# Shaping a nanobody interface on a bacterial P-II-like protein

A tyrosine in a surface loop, just past two consecutive glycines and a phenylalanine, is the most distinctive residue of this site. Around it lie two helices and short stretches of strand. The target is the bacterial putative nitrogen regulatory protein P-II glnB-like protein 1, and the binder is a nanobody (VHH).

Target sequence: MKLIRAIVRSEKEPQVLKSLESGGFYAMTKFPVVGRGQQQGIQVGDVSYDTLSKLEFLVVVSDTDLAAVVQCIEEAAYTGHPGDGKIFIQEVLSSHTIRTGAEEHGE

Starting nanobody: EVQLVESGGGLVQPGGSLTLSCAASGFTFSDYAMAWYRQAPGKKRELVAFITTDGRPYYMDSVKGRFTISRDNAKNSVYLQMNSLRAEDTAVYYCAAKNPGSIYPSWGQGTLVTVSS

The predicted pose of the binder on its target:
């Protein structure tokens, strides 16, 4: 079981959501983030700038579906320009469903 | 309740072709992404291909260029055209519907594909 943390352009939100939904990867959490760019754009200041605004998606996937979900997100978020974002992949040992107490382990 | 019935498995020689079919019922087929998985003896189940609700196909590298996934929403069916078959394609092939409530799909019972001389 893997956690995908995809940081993408905020304006790509609709495309990423549609790609995940149409691919059958429904469960996700998203939240706004602020990041610092490269040397040319280095400033310490307001964290709500539109040019610095990004959106982070959290998606838990099976090991067998990892490559497919990464591909869906990459296609949806792509512009070809600097600032398209980055995808991080982390191990998830288990998940627990609060309402039912159900546990999922491994893949 | 989701029901998925695979058919079209069998014995085929290396380099041969086979078409798998999956008949779906018990859900609004056009709202679900569909997939084919396979499990070779002694191996973990692996994704082969999937097709989005709007018909975009995706393939794992091991089958890209040899296999074609398609769907027919009017017949509630998904297909896997398998060409240039190799011995390593020998597996039980499972049709799957991507469940909204789980990271794990709903499975069919599987159809056996054997590629041997």

Nothing here is measured in a laboratory: the structures are predicted, and each outcome is judged by computation. Residues are numbered sequentially along each chain, without an antibody numbering scheme.

At the start, the nanobody's CDR2 lies against the helices, with Phe50 on target Phe25, Ala68 and Cys72, and Tyr58 on target Gln71, Cys72 and Glu75. In CDR3, Pro100 meets the target's loop tyrosine, Tyr26, Lys98 pairs with target Asp65, and Ile103 and Tyr104 both reach target Ser62. Each step makes one or more swaps in the baseline, the best nanobody so far.

## Step 1: Arg56 to Asp, Lys98 to Arg, Ile103 to Leu, Pro105 to Ser

Together these swaps are predicted to improve binding. In CDR3, Arg98 preserves the positive charge, the salt bridge to target Asp65 and the packing against Gly24 and Phe25. Leu103 still touches target Met1 and Val60, adds Val61 and makes a backbone hydrogen bond to Ser62, while Ser105 only grazes target Asp65. In CDR2, Asp56 gives up the arginine's hydrogen bond to target Ser22. New framework contacts with target Thr64 and Ala67 may contribute, but no single swap can be credited. All four enter the baseline.

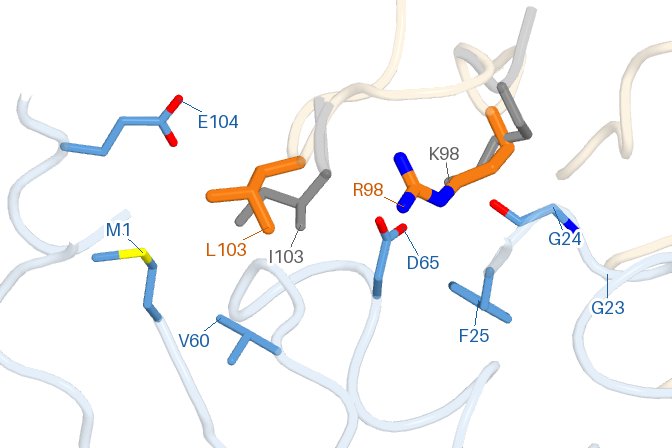
Ile103 to Leu and Lys98 to Arg, with old side chains gray, new ones orange, and target residues including Met1, Val60 and Asp65 blue. These views use one predicted model apiece and draw its polar contacts as dashes; the text counts only contacts that most of the models share.

## Step 2: Ala33 to Ile, Phe50 to Pro, Tyr58 to Phe

The modelled interface improves with this trio, which is carried forward. The nanobody shifts, and the larger Ile33 of CDR1 reaches target Gly24 and Tyr26 in place of Gly23. In CDR2, Pro50 leaves the target helix bearing Cys72 and settles on Gly23. Phe58 keeps target Gln71 and Cys72 while trading Glu75 for Ser22 and Gly23. Framework Met60 and Asp61 now engage target Gln71, although a backbone bond to target Ser22 is lost. Glycines leave their backbone exposed, which plausibly lets nonpolar side chains pack closely here.

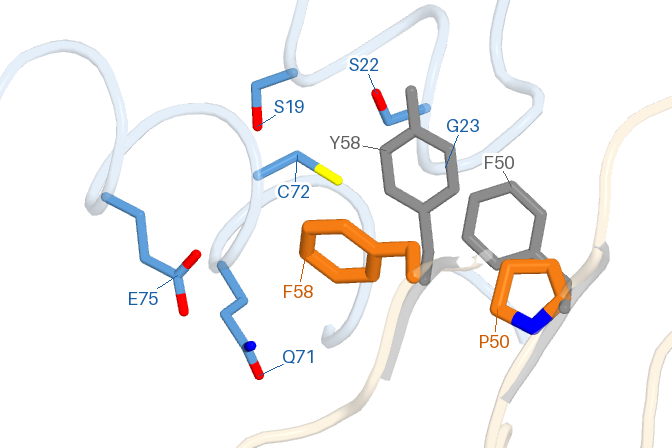
Tyr58 to Phe and Phe50 to Pro near target Gly23, Gln71 and Cys72, with the old binder laid onto the new pose.

## Step 3: Phe58 to Tyr

Restoring tyrosine alone makes predicted affinity much lower, so Phe58 stays. The ring still touches target Ser22 and Cys72 but loses Gly23 and Gln71, and the neighboring binder residue Tyr59 loses its backbone hydrogen bond to Gln71. The only chemical difference is a hydroxyl, which the shifted pose apparently accommodates poorly.

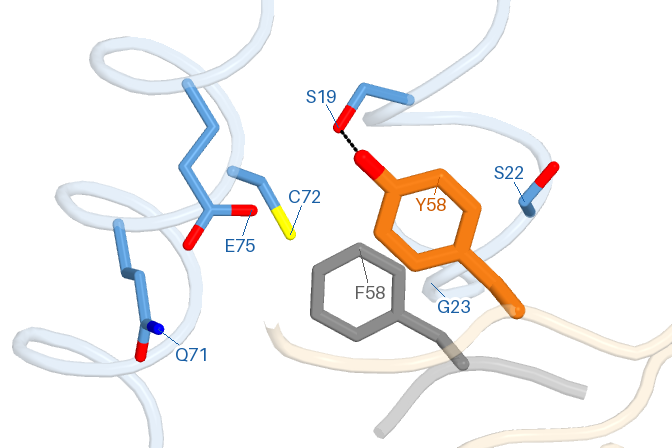
Phe58 to Tyr among target Ser22, Gly23, Gln71 and Cys72.

## Step 4: Arg98 to Leu, Leu103 to His

This CDR3 pair is strongly disfavored by the calculation and is dropped. In the baseline, Arg98 now donates a hydrogen bond to the backbone of target Gly24, and Leu103 rests on target Val60 and Val61. A leucine side chain cannot make that bond, and histidine brings polarity to a nonpolar patch. Either could matter, but the variant has no reliable pose in which to check.

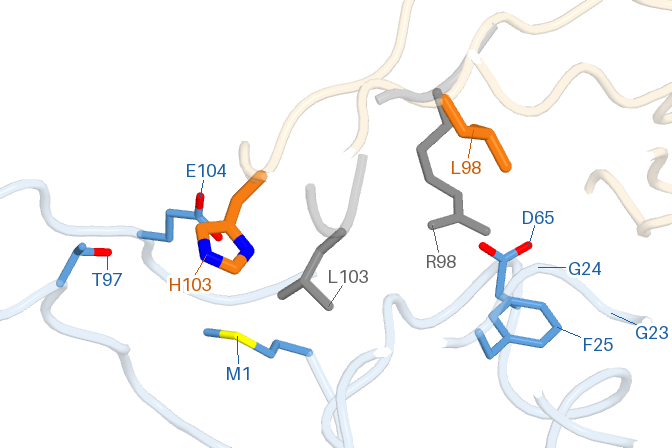
Leu103 to His and Arg98 to Leu, laid onto the earlier pose, near target Met1, Gly24 and Asp65.

## Step 5: Pro100 to Trp

Tryptophan at this CDR3 position is predicted to be advantageous and joins the baseline. Proline touches only target Tyr26, whereas the indole extends across Glu21, Gly24 and Tyr26. Elsewhere, binder Asp56 gains a hydrogen bond to target Ser22, and Ile33 loses touch with target Tyr26. The benefit belongs to this one swap, probably because a broad aromatic face covers more of the loop.

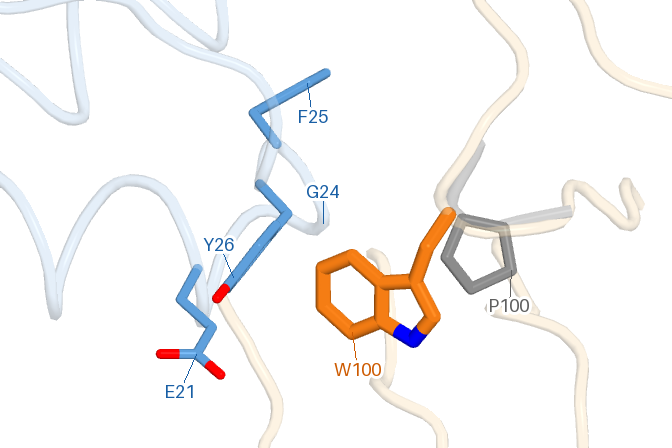
Pro100 to Trp beside target Glu21, Gly24, Phe25 and Tyr26.

## Step 6: Thr52 to Ser, Phe58 to Tyr, Arg98 to Tyr

These swaps are predicted to impair binding severely, and none is kept. The variant cannot be placed with confidence, so only the old contacts offer clues. In CDR2, Thr52 lies against target Ser22 and loses a methyl group, while position 58 takes the hydroxyl already disfavored alone. Tyr98 also removes the guanidinium group of the residue that bonds to target Gly24.

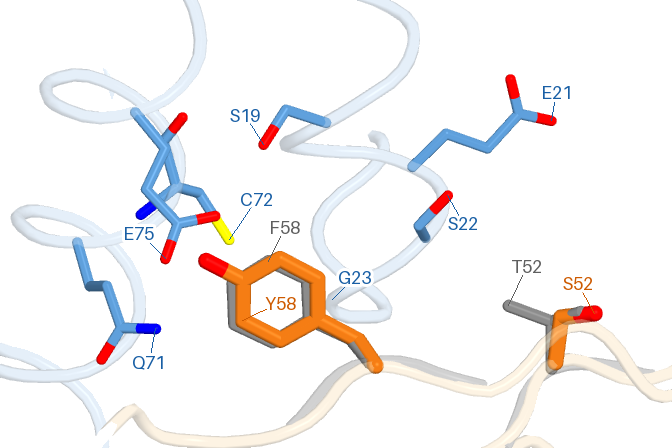
Phe58 to Tyr and Thr52 to Ser, laid onto the earlier pose, near target Glu21, Ser22 and Cys72.

## Step 7: Ile33 to Gln, Arg98 to Tyr, Tyr104 to His

Predicted affinity is far lower for this combination, leaving the baseline unchanged. There, Ile33 and Arg98 both meet target Gly24, while binder Tyr104 lies against target Ser62, Glu104 and Glu107 and bonds to the backbone of Gly106 and Glu107. The shorter histidine may fail to reach that tail, and glutamine makes a nonpolar contact polar. No dependable pose emerges to test either idea.

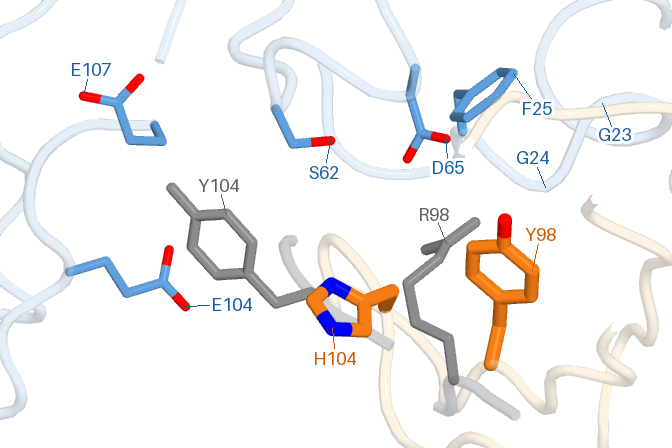
Tyr104 to His and Arg98 to Tyr with target Gly24, Ser62, Asp65 and Glu107.

## Step 8: Thr52 to Ser, Phe58 to Thr, Leu103 to Val, Tyr104 to Arg

The calculation heavily disfavors this set, which is discarded. It removes two aromatic rings, one between the target's helices and one against its tail, and shortens the side chains resting on target Ser22 and on Met1, Val60 and Val61. Lost packing is a reasonable inference, but the variant's placement is uncertain and the four effects cannot be separated.

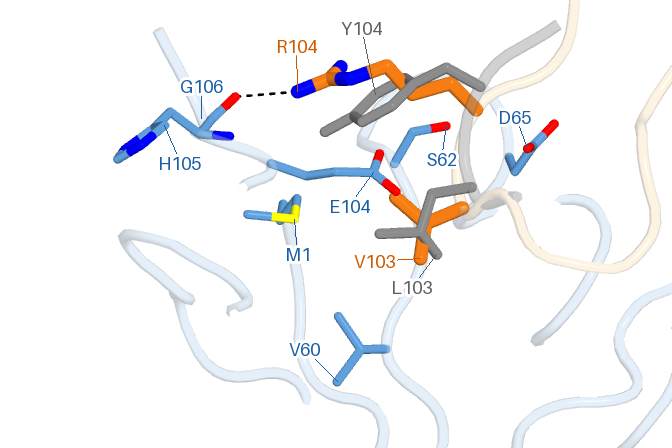
Leu103 to Val and Tyr104 to Arg with target Met1, Val60, Ser62 and Glu104.

## Step 9: Trp100 to Ala, Tyr104 to Ser, Ser105 to Asp

With these CDR3 swaps the modelled interface deteriorates sharply, and the baseline stands. Ala100 and Ser104 make no lasting contact, abandoning the target's Tyr26 loop and tail respectively. Asp105 puts a negative charge near target Asp65, where repulsion is likely. Binder Arg98 regains its salt bridge to Asp65, but this and some new packing do not compensate.

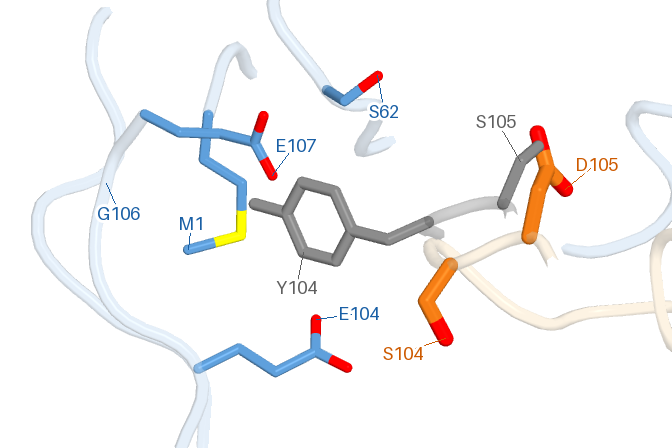
Tyr104 to Ser and Ser105 to Asp near target Ser62, Glu104, Gly106 and Glu107.

## Step 10: Ile33 to Val, Phe58 to Tyr, Arg98 to Ser

This set, with one swap in each CDR, is predicted to be highly damaging and is not adopted. Valine and serine shorten two side chains that reach target Gly24, perhaps loosening the hold on that loop. No trustworthy pose is obtained, and Tyr58 could account for much of the loss by itself.

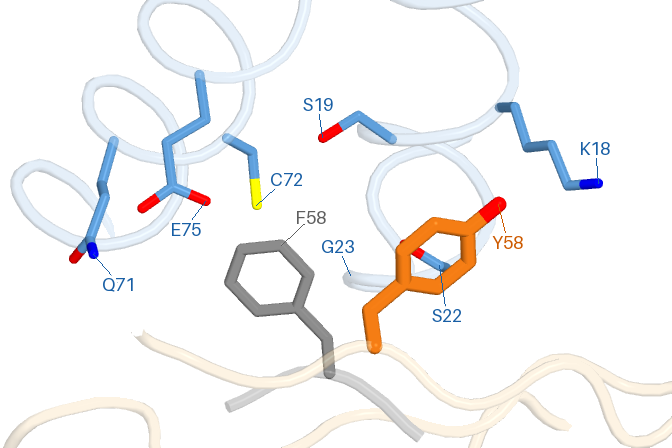
Phe58 to Tyr with target Ser22, Gly23, Gln71, Cys72 and Glu75.

## Step 11: Ile33 to Ala, Asp56 to Lys, Phe58 to Tyr, Trp100 to Ala

Predicted affinity is again much lower, so these swaps are set aside. The two alanines remove bulk that covers target Gly24 and its neighbors, and Lys56 reverses the charge of a CDR2 residue bonded to target Ser22. With Tyr58 also present and the binding geometry unresolved, the effect of the charge reversal remains unknown.

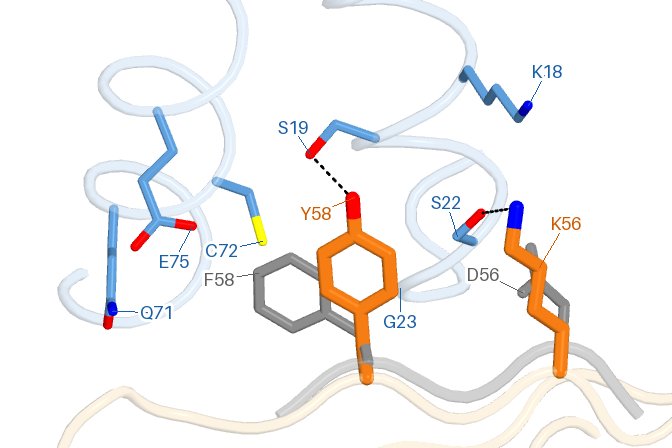
Phe58 to Tyr and Asp56 to Lys near target Lys18, Ser22, Cys72 and Glu75.

## Step 12: Phe58 to Tyr, Trp100 to Ala, Tyr104 to Ser

Changing these three aromatics is predicted to impair binding greatly, and the baseline is retained. The nanobody moves, taking Tyr58 off target Gln71, Cys72 and Glu75 to lie against Lys18, Ser19 and Ser22. Ala100 touches only target Tyr26, and Ser104 has no stable partner. Framework Tyr37 also loses its hydrogen bond to target Asp65, so the disturbance spreads beyond the swapped positions.

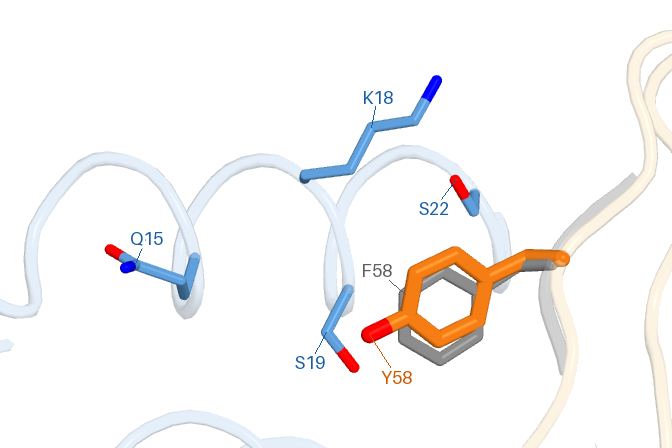
Phe58 to Tyr near target Gln15, Lys18, Ser19 and Ser22, with the old binder laid onto the new pose.

## Step 13: Pro50 to Phe, Pro57 to Ala, Phe58 to Tyr, Trp100 to Ala

These four swaps are sharply disfavored by the calculation and go no further. In the baseline's CDR2, Pro50 sits against target Gly23, where a phenyl ring may no longer fit, and Pro57 merely brushes target Ser22. The variant yields no credible pose, but it gives up both Phe58 and Trp100, each supported by a single-swap comparison.

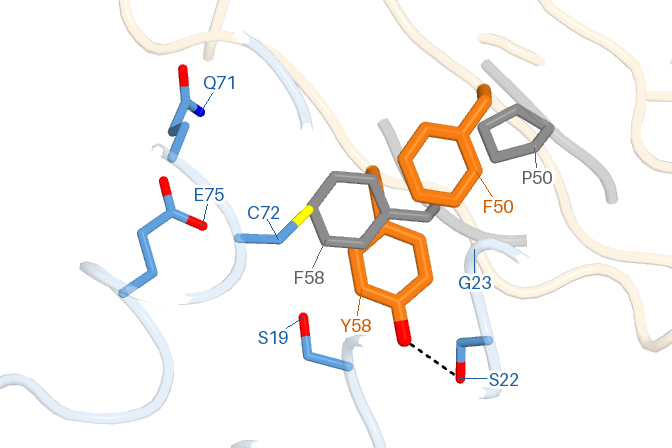
Phe58 to Tyr and Pro50 to Phe with target Ser22, Gly23, Gln71 and Cys72.

## Step 14: Ile33 to Leu, Pro50 to Asp, Tyr59 to Phe, Tyr104 to Asn

The combination is predicted to be very damaging and is rejected. Asp50 might bury a charge against target Gly23, and Asn104 lacks the ring that lies along the target's tail. Leu33 and Phe59 look milder, since the first stays nonpolar beside target Gly24 and position 59 of CDR2 bonds to target Gln71 through its backbone. Without a reliable pose, this ordering is conjecture.

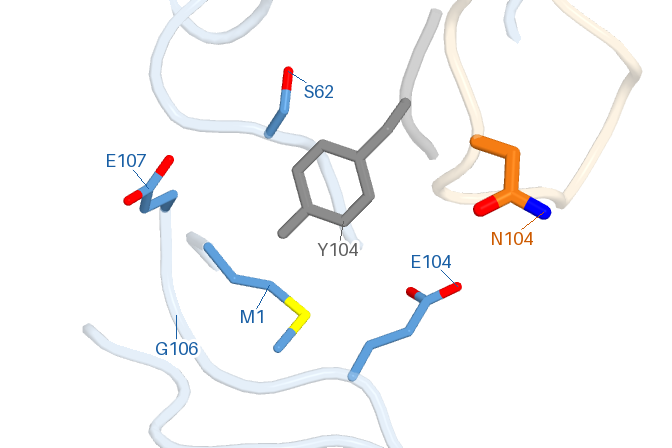
Tyr104 to Asn, laid onto the earlier pose, near target Ser62, Glu104, Gly106 and Glu107.

## Step 15: Pro50 to Leu, Arg98 to Gly, Trp100 to Leu, Tyr104 to Trp

These swaps give far lower predicted affinity, and the baseline holds. Glycine deletes the side chain that bonds to target Gly24 and may make CDR3 more flexible. The other three change the shapes presented to target Gly23, Tyr26 and the tail, and Trp104 lacks tyrosine's hydroxyl. The modelled complex is too uncertain to show which matters most.

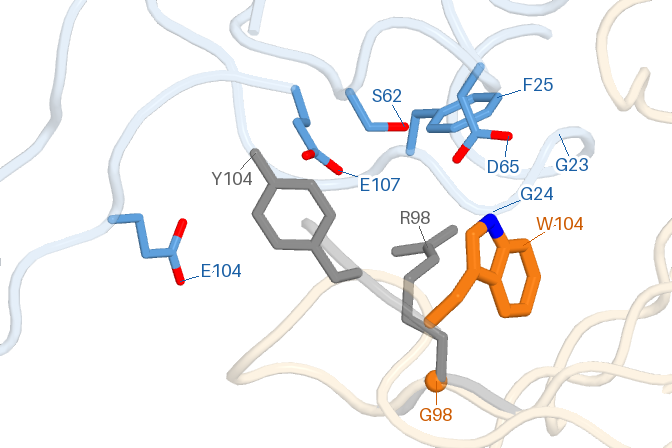
Tyr104 to Trp and Arg98 to Gly, laid onto the earlier pose, near target Gly24, Ser62, Asp65 and Glu107.

## Step 16: Phe58 to Leu

Leucine here is predicted to impair binding, though not drastically, and Phe58 remains. Leu58 keeps target Ser22 and Gly23 but loses Gln71, Cys72 and Glu75 on the other helix. Being nonpolar therefore seems insufficient. Taken with the tyrosine result, this suggests that bridging the two helices calls for a flat ring without a polar tip.

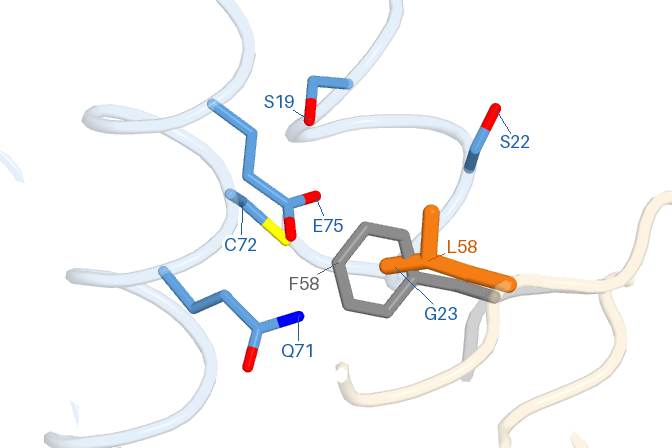
Phe58 to Leu with target Ser22, Gly23, Gln71, Cys72 and Glu75.

## Step 17: Thr52 to Asn, Leu103 to Val

The pair is favored by the calculation, and both swaps are kept. Where threonine rests on target Ser22, Asn52 of CDR2 hydrogen-bonds to the backbone of target Glu21 and to Tyr26, as suits an amide that can both donate and accept. Binder Thr53 also gains bonds to Tyr26, although Trp100 releases target Glu21 and Gly24.

In CDR3, Val103 retains target Met1, Val60 and Val61 and adds Ser62 and Glu104, with a backbone hydrogen bond to the latter. Valine also appears in the disfavored set of step 8, showing that a poor combination need not condemn each member. Neither swap is tested alone.

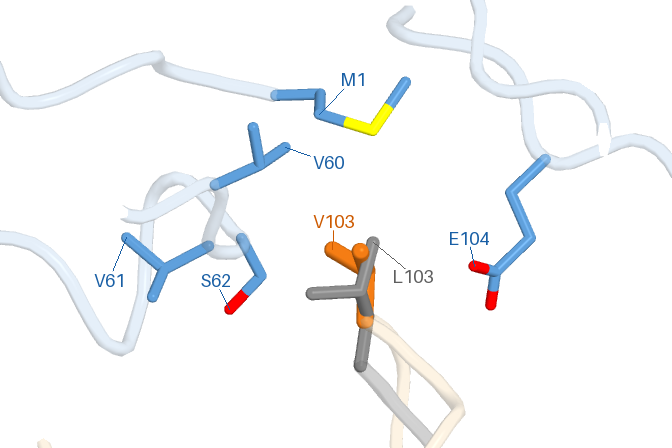
Leu103 to Val among target Met1, Val60, Val61, Ser62 and Glu104.

## The resulting design

The best design overall combines steps 1, 2, 5 and 17. Its predicted affinity is much higher than that of the starting nanobody, and its interface is modelled with confidence.

Final nanobody: EVQLVESGGGLVQPGGSLTLSCAASGFTFSDYIMAWYRQAPGKKRELVAPINTDGDPFYMDSVKGRFTISRDNAKNSVYLQMNSLRAEDTAVYYCAARNWGSVYSSWGQGTLVTVSS

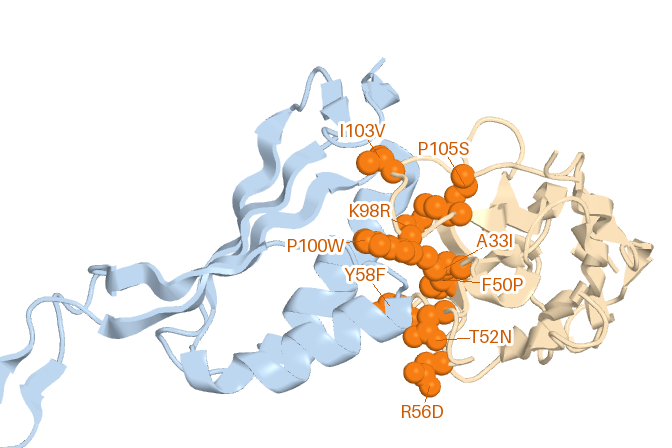
The whole final complex, with the target pale blue, the binder pale orange and the side chains that differ from the start as orange spheres.

## What this target wants from a binder

The predictions most clearly favor two aromatic side chains on the binder: phenylalanine at position 58, bridging the helices from target Gly23 to Gln71 and Cys72, and tryptophan at 100, against target Tyr26. Evidence from combined swaps also favors nonpolar Ile33 and compact Pro50 over the target's glycines, an amide at 52 to bond with target Glu21 and Tyr26, and an aliphatic residue at 103 against target Met1, Val60 and Val61.

Binder Arg98, bonded to the backbone of target Gly24, and Tyr104, along the target's tail, appear worth keeping. Every variant replacing either is strongly disfavored, though always alongside other swaps. The framework completes the modelled interface, with Tyr37 bonded to target Asp65, Met60 and Asp61 on target Gln71, and Lys64 paired with target Glu75.

In this pose, the predictions argue against tyrosine or leucine at binder position 58. More tentatively, they argue against small side chains at 100 and 104, bulk or charge at 50, and an acidic residue at 105 beside target Asp65.